Biochemist: What surface of the target does the binder cover?

Structural biologist: The target is a bacterial ribonuclease domain-containing protein. The binder, a 93-residue miniprotein with three helices, covers a largely hydrophobic helical stretch near its N-terminus and a patch of loops rich in arginine. Nothing here has been made or assayed, so every structure and outcome is a prediction.

Biochemist: The target sequence is: MTVAHWLRSRRWSVWLVALLSAVVMGCSAPSSPASSSTPTSSRATISATARPSDGLPTIREDQLPSEAQHTLNLIDAGGPFPFRRDGIVYHNNSGALPHHEDGWYREYTVVTPGVSGRGPRRIVCGSDAACFWTADHYSTFRRIVR

The starting binder is: SEEEEELLKKIAKEIEKAEKEMKEIEDFFRYIFKEKGKSDKEFEEFLEENEEEIIEFLLRRFLRRLRGGGEEEEEEDELEEFMSRIYNRYFLQ

In silico complex, binder last:
Amino acid sequence: MTVAHWLRSRRWSVWLVALLSAVVMGCSAPSSPASSSTPTSSRATISATARPSDGLPTIREDQLPSEAQHTLNLIDAGGPFPFRRDGIVYHNNSGALPHHEDGWYREYTVVTPGVSGRGPRRIVCGSDAACFWTADHYSTFRRIVR
Amino acid sequence: SEEEEELLKKIAKEIEKAEKEMKEIEDFFRYIFKEKGKSDKEFEEFLEENEEEIIEFLLRRFLRRLRGGGEEEEEEDELEEFMSRIYNRYFLQ
């Protein structure tokens, strides 16, 4: 099997077309409208240099991709943020970051060029203003040095 | 008729959205596999292993949208949760 065959698989398109044909014959089901939900946004614009004490590798701010530097600027300004999930609590369940009480960390999207949607790049900042960079969906982090 | 044309336009729009969502899922995991030094073959095997689940997820969303359901923000959250679930199953187990 070849990568090119799967990457633009006509099977996926054929599947959609076939199921579309079945939908044209299908009947309707009840629907419910209901809009709700309020994003709770919380941010702490605390400027303070956190000391490195956790054994994590570091990365200087000027070594970050420009998109990550842009996200840091938005964090410093307190927004506005481009994604609805920017600023939500990061729970640190894996323990990849220094241990603190729940609610200590907030996460922010870093745009990945050429990748649709939010992609896997994030900055996570603690209440002590220490920020951490991940390019791999929270699996590994580097402490950002400003 | 105009009503048939309107329905066909709606269907075509929702197919295009499903194709964009498939691309978003592919791009996400391709980037991750590249970042982790995985081969193109490993990525292809990953897609094949998860193909049924991805198609089923996208089809369910497609049908829901045709019926007039689905809030855009809830759909964004749902897509994020789906990608995270597959990611965690593959990389964090």
């Amino acid at each position: 099997m070849t990568v090119a065959h799967w990457l633009r698989s006509r099977r996926w398109s054929v599947w959609l077309v076939a199921l579309l044909s079945a939908v044209v014959m299908g009947c309707s089901a009840p629907s419910s409208p209901a809009s709700s939900s309020t994003p709770t946004s919380s941010r702490a614009t605390i400027s303070a240099t956190a000391r490195p004490s956790d054994g994590l590798p570091t990365i200087r701010e000027d070594q970050l991709p420009s998109e990550a530097q842009h996200t840091l600027n938005l964090i410093d300004a307190g927004g506005p943020f481009p994604f609805r999930r920017d600023g939500i609590v990061y729970h640190n369940n894996s323990g990849a970051l220094p241990h603190h009480e729940d609610g200590w960390y907030r996460e922010y999207t870093v745009v990945t060029p050429g990748v649709s949607g939010r992609g896997p790049r994030r900055i996570v900042c603690g209440s002590d203003a220490a920020c951490f960079w991940t390019a791999d969906h929270y699996s590994t982090f580097r402490r950002i040095v400003r | 008729s105009e009503e048939e044309e309107e329905l066909l336009k709606k269907i075509a729009k929702e197919i295009e959205k499903a194709e964009k969502e498939m691309k978003e899922i592919e791009d996400f995991f391709r980037y991750i596999f590249k970042e982790k030094g995985k081969s193109d073959k490993e990525f292809e095997e990953f897609l094949e292993e998860n193909e049924e689940e991805i198609i089923e997820f996208l089809l369910r969303r497609f049908l829901r949208r045709l019926r007039g359901g689905g809030e855009e923000e809830e759909e964004e959250d749902e897509l994020e949760e789906f990608m995270s679930r597959i990611y965690n199953r593959y990389f964090l187990q």

What happens with L66W and E76V, on the binder's second and third helices?

Structural biologist: That design comes out far behind the start in the prediction. L66 lies against the target's V23, and E76 only grazes its R118. The variant cannot be placed reliably, so there are no new contacts to read. Tryptophan may be too bulky, or valine a poor substitute for an acid near arginine, but the effects cannot be separated.

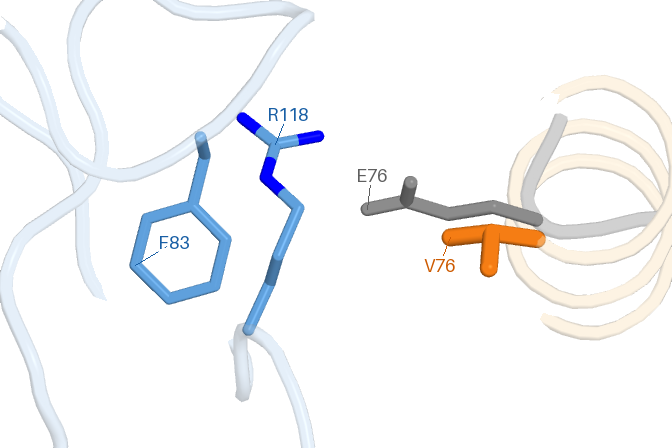
E76V laid onto the earlier design's pose near target F83 and R118, with the old side chain gray, the new one orange and target residues blue. In every panel, a dashed line is a polar contact in that particular model; the text counts only contacts that most of the models share.

Biochemist: And E80D, on the third helix?

Structural biologist: It is predicted to destabilize the complex. E80 forms salt bridges with the target's R118 and R122, and with aspartate the binder has no dependable placement. The charge is unchanged, so the likely problem is reach, since aspartate is one methylene shorter. The start remains the running best.

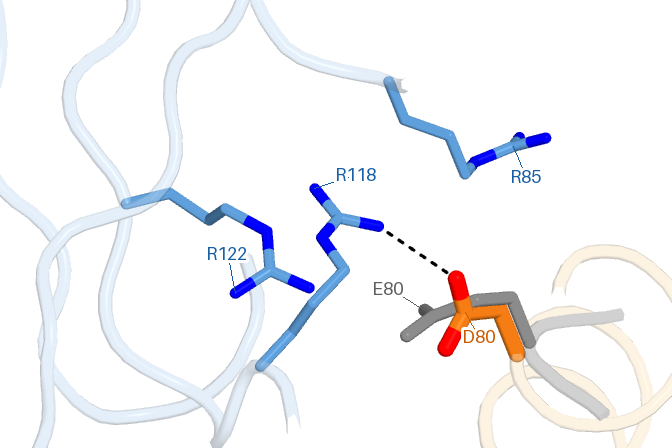
E80D with target R85, R118 and R122.

Biochemist: What about F62M on the second helix, with D77K on the third?

Structural biologist: The modelled interface improves, and this becomes the running best. F62 brushes the target's L20 and V23, while M62 brushes L16 and L19. D77 has a salt bridge with the target's R85, whereas K77 simply rests against that arginine. Giving up a salt bridge is no obvious route to a gain, so the contacts do not explain this, and neither substitution can take sole credit.

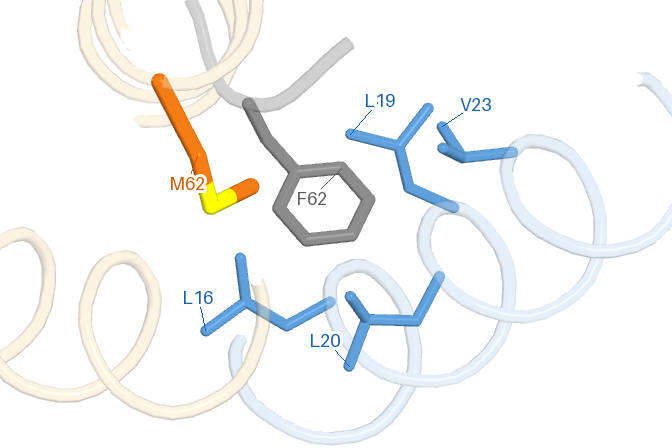
F62M with target L16, L19, L20 and V23.

Biochemist: How do I11A and I55F fare, on the first and second helices?

Structural biologist: Together they are predicted to be neutral, so neither is kept. Alanine at 11 retains only a light touch on the target's L20, where isoleucine sits snugly. F55 meets the target's W12 and W15, just as I55 does. This hydrophobic face seems to tolerate changes in size, though a loss and a gain could be cancelling.

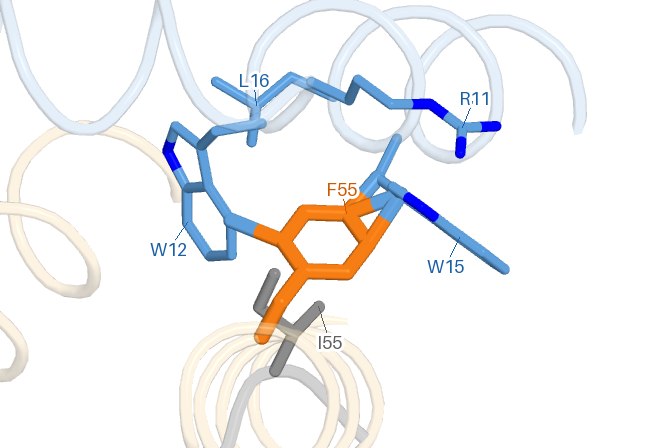
I55F with target R11, W12, W15 and L16.

Biochemist: What does Y87R do, late in the third helix?

Structural biologist: The prediction is essentially unchanged, and the running best stands. Y87 hydrogen-bonds to the target's D136 backbone and to S139. Arginine bonds instead to the backbone and side chain of H137. Elsewhere, the binder's E80 gains a hydrogen bond to H137, while its D27 loses one to the target's S116 backbone. It looks like an even exchange.

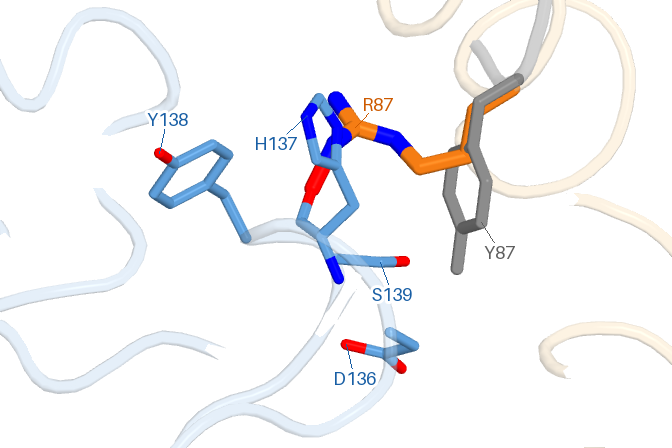
Y87R with target D136, H137, Y138 and S139.

Biochemist: And A18P, within the first helix?

Structural biologist: It comes out level in the prediction and is not carried forward. Both alanine and proline lie against the target's W12. Proline lacks the backbone NH that a helix uses for hydrogen bonding, so I would not read this as evidence that it is harmless to folding.

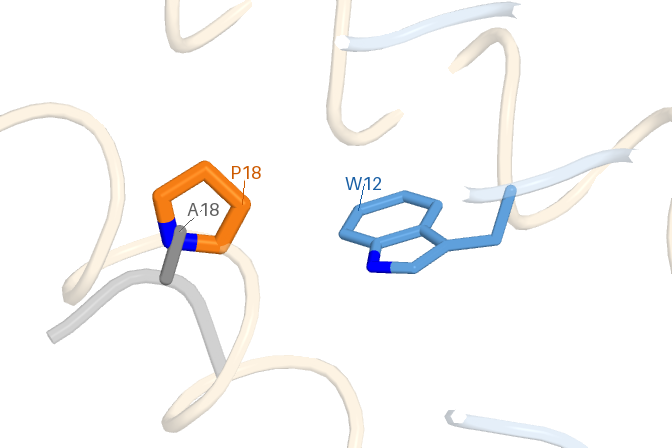
A18P with target W12.

Biochemist: What about E76D on the third helix, with Q93N at the C-terminus?

Structural biologist: The pair is predicted to be neutral and is left behind. In the running best, E76 forms a salt bridge with the target's R84. Aspartate keeps that bridge and also leans on R85, so a shorter acid apparently reaches well enough here. Neither residue at 93 makes lasting contact with the target.

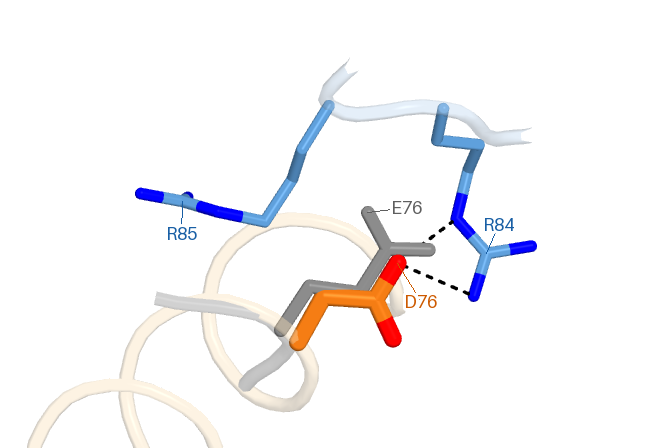
E76D with target R84 and R85.

Biochemist: Suppose F28H, on the first helix, is combined with E80D.

Structural biologist: The modelled interface deteriorates sharply. F28 nestles against the target's G119, P120 and H137, beside the arginines that E80 holds, and the variant finds no convincing position. A smaller, more polar ring may suit that surface less well. But E80D is already unfavorable alone in the starting binder, so the share due to F28H is uncertain.

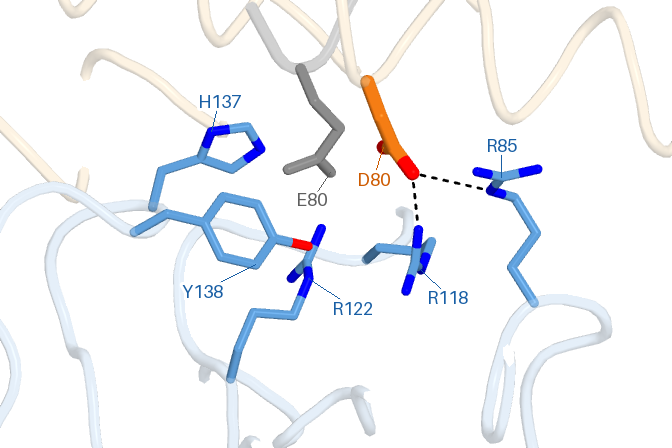
E80D with target R85, R118, R122, H137 and Y138.

Biochemist: What does K77M do on the third helix?

Structural biologist: It is predicted to be strongly deleterious. K77 rests against the target's R85, and with methionine no reliable complex emerges. Aspartate and lysine both allow a defined pose, so this position may prefer a charged tip of either sign to a nonpolar one. That is only an inference, as the contacts do not account for so large a drop.

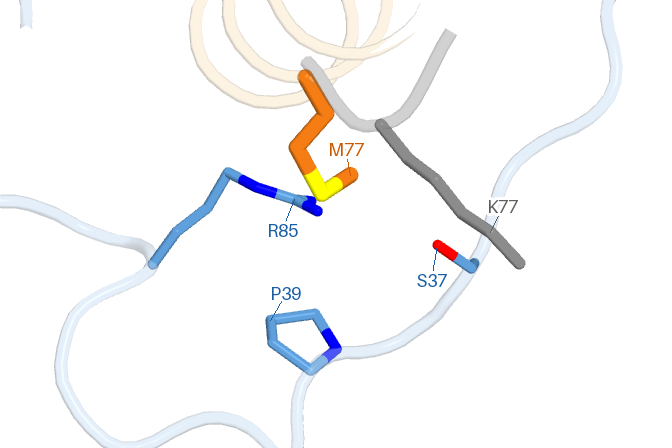
K77M with target S37, P39 and R85.

Biochemist: How about I32M on the first helix and E48K on the second?

Structural biologist: This design comes out ahead in the prediction, and both substitutions join the running best. M32 touches the target's P120 and D136, as I32 does, and position 48 has no persistent target contact either way. Flexible, unbranched methionine may fit the loops better, or lysine may ease repulsion within this very acidic binder. The contacts cannot decide between them.

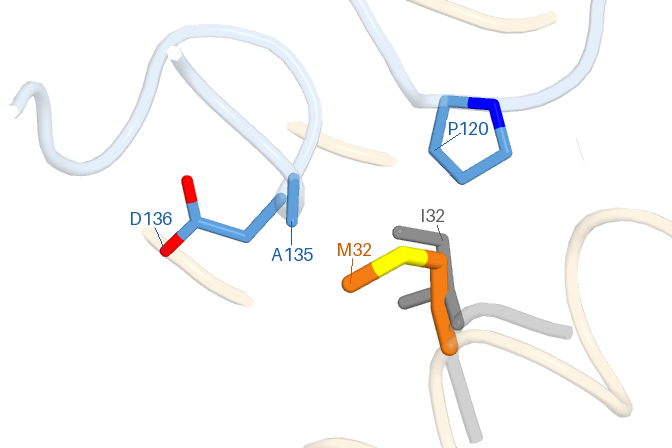
I32M with target P120, A135 and D136.

Biochemist: And E76D with Y87E, both on the third helix?

Structural biologist: The modelled interface neither improves nor deteriorates, so the running best stays. D76 again keeps the bridge to the target's R84 and touches R85. E87 hydrogen-bonds to the target's H137 but gives up tyrosine's bonds to D136 and S139. The binder's S84 also loses its bond to H137, and its E73 loses contact with R84. The new contacts may roughly offset those losses.

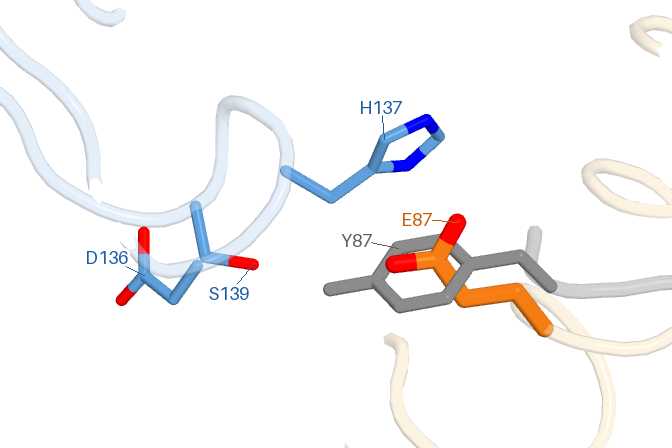
Y87E with target D136, H137 and S139.

Biochemist: What happens with K77R and E80V, on the same helix?

Structural biologist: They are predicted to destabilize the complex severely. K77's contact with the target's R85 and E80's bridges to R118 and R122 give way to a model with no trustworthy pose. Valine cannot form those bridges, which makes it the natural suspect, but arginine at 77 may contribute too.

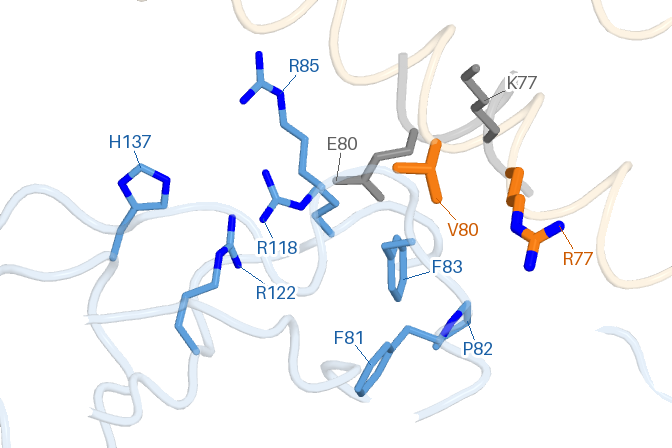
E80V and K77R with target F81, P82, F83, R85, R118, R122 and H137.

Biochemist: What about E80L alone?

Structural biologist: It falls far behind the running best in the prediction. Leucine settles against the target's G119, P120 and H137 in place of the bridges to R118 and R122, and the binder shifts. Its E76 picks up R118, and F28 and Y31 find new contacts, but D27 loses its hydrogen bonds to the target's S116, and E24 leaves G117. Together with the aspartate result, this suggests that position 80 needs both glutamate's charge and its length.

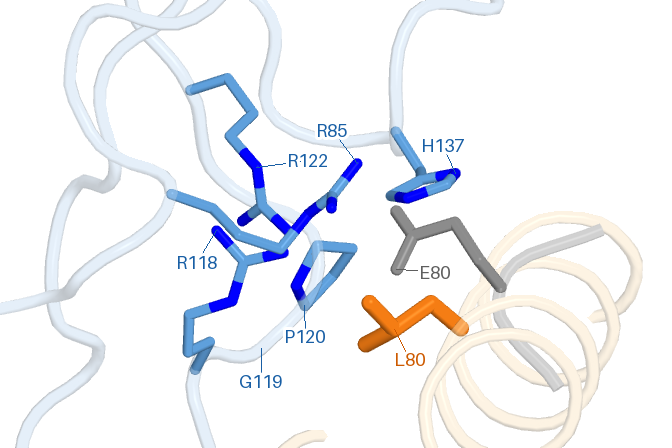
E80L with target R85, R118, G119, P120, R122 and H137.

Biochemist: How does Y87Q fare?

Structural biologist: It is predicted to be beneficial, giving a new running best. Glutamine keeps tyrosine's hydrogen bonds to the target's D136 backbone and S139, and adds bonds to the backbone and side chain of H137. The binder's E80 gains a bond to H137 as S84 loses one, and E51 draws against the target's R11. An amide can both donate and accept hydrogen bonds, which may be why glutamine engages this loop more fully than tyrosine, arginine or glutamate.

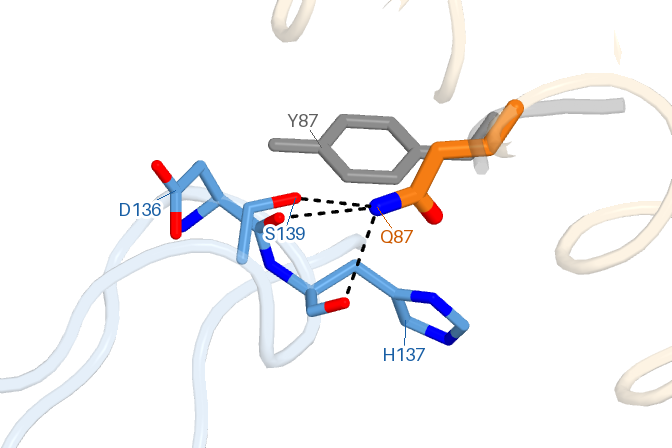
Y87Q with target D136, H137 and S139.

Biochemist: And Y31E, on the first helix?

Structural biologist: This one is predicted to stabilize the complex and is carried forward. Glutamate keeps tyrosine's contacts with the target's T112, V115 and P120 but drops its hydrogen bond to R121, while the binder's E35 comes to rest on the target's A135. An acid may suit these arginine-rich loops, but E31 shows no salt bridge, so the cause is unclear.

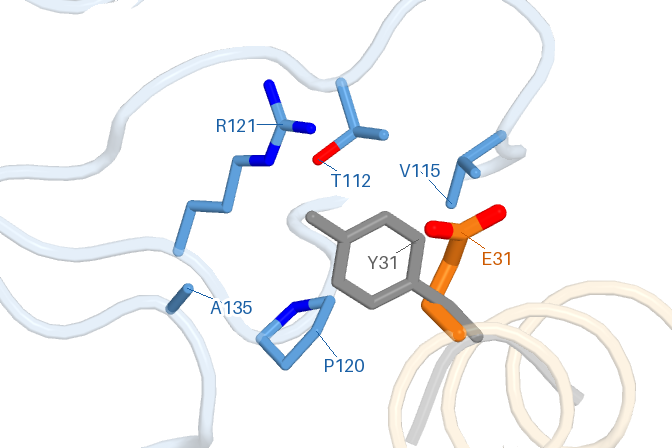
Y31E with target T112, V115, P120, R121 and A135.

Biochemist: What does E24T do, earlier in that helix?

Structural biologist: Its predicted effect is neutral, and it is not kept. E24 lies along the target's S116 and G117. Threonine hydrogen-bonds to S116, but the binder's D27 loses its bond to that serine's side chain. The pose shifts, bringing the binder's M22, E44 and M62 against the target's W12, T2 and L20, respectively, with no evident net gain.

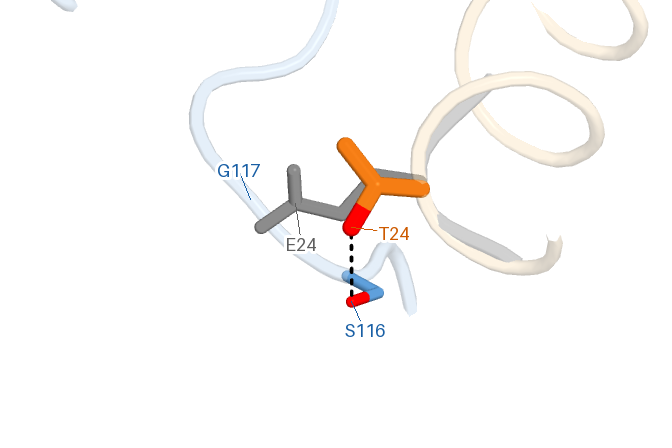
E24T with target S116 and G117.

Biochemist: What about E35R on the first helix, with L58F on the second?

Structural biologist: The pair is predicted to be highly deleterious and is dropped. In the running best, E35 touches the target's A135 and L58 has no stable target contact, while the variant cannot be positioned with confidence. Arginine might be repelled by the basic loops, or phenylalanine might crowd the binder's own helices. Neither is isolated.

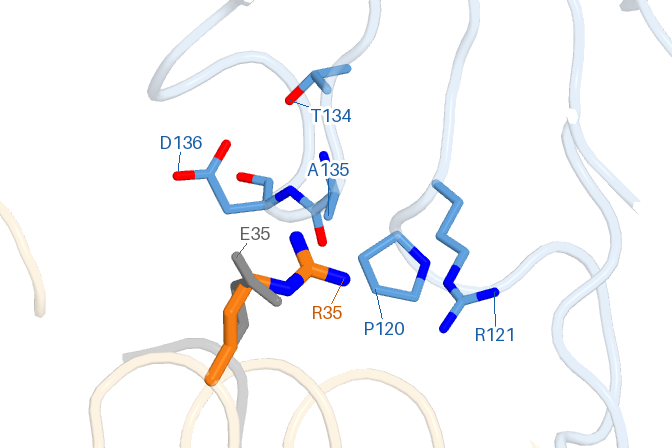
E35R laid onto the earlier design's pose near target P120, R121, T134, A135 and D136.

Biochemist: Which design is best overall?

Structural biologist: The one carrying Y31E, I32M, E48K, F62M, D77K and Y87Q. It comes out far ahead of the start in the prediction, with a confidently modelled interface. Its sequence is: SEEEEELLKKIAKEIEKAEKEMKEIEDFFREMFKEKGKSDKEFEEFLKENEEEIIEFLLRRMLRRLRGGGEEEEEEKELEEFMSRIQNRYFLQ

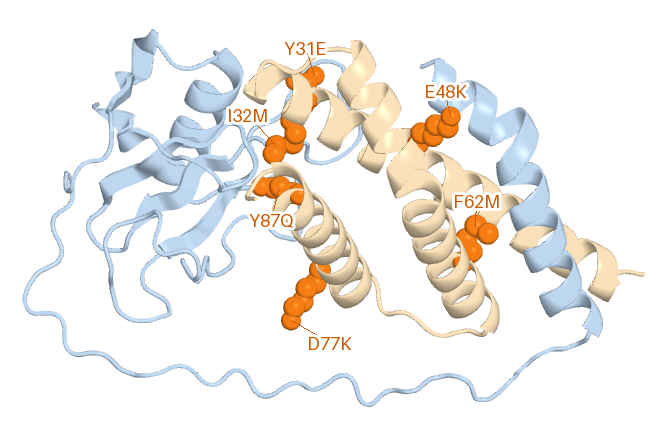
The whole final complex, with the target pale blue, the binder pale orange and side chains that differ from the start as orange spheres.

Biochemist: So what does this target want from a binder?

Structural biologist: The predictions favor glutamate at binder position 80 to reach the target's R118 and R122, and glutamine at 87 to hydrogen-bond with D136, H137 and S139. They prefer glutamate to tyrosine at 31 and lysine to methionine at 77, and accept either acid at 76, facing R84. Methionines at 32 and 62 and lysine at 48 are favored only as parts of pairs.

The modelled interface also rests on the binder's F28 against P120 and H137, D27 bonding to S116, and salt bridges from K36 to D136, E51 to R11 and E72 to R84. Nonpolar side chains at binder positions 11, 15, 55, 62 and 63 cover the target's hydrophobic helical stretch.

The predictions argue most clearly against shortening or neutralizing the acid at 80, and against K77M. They also disfavor L66W with E76V, F28H with E80D, K77R with E80V, and E35R with L58F, though each of those warnings applies to the combination.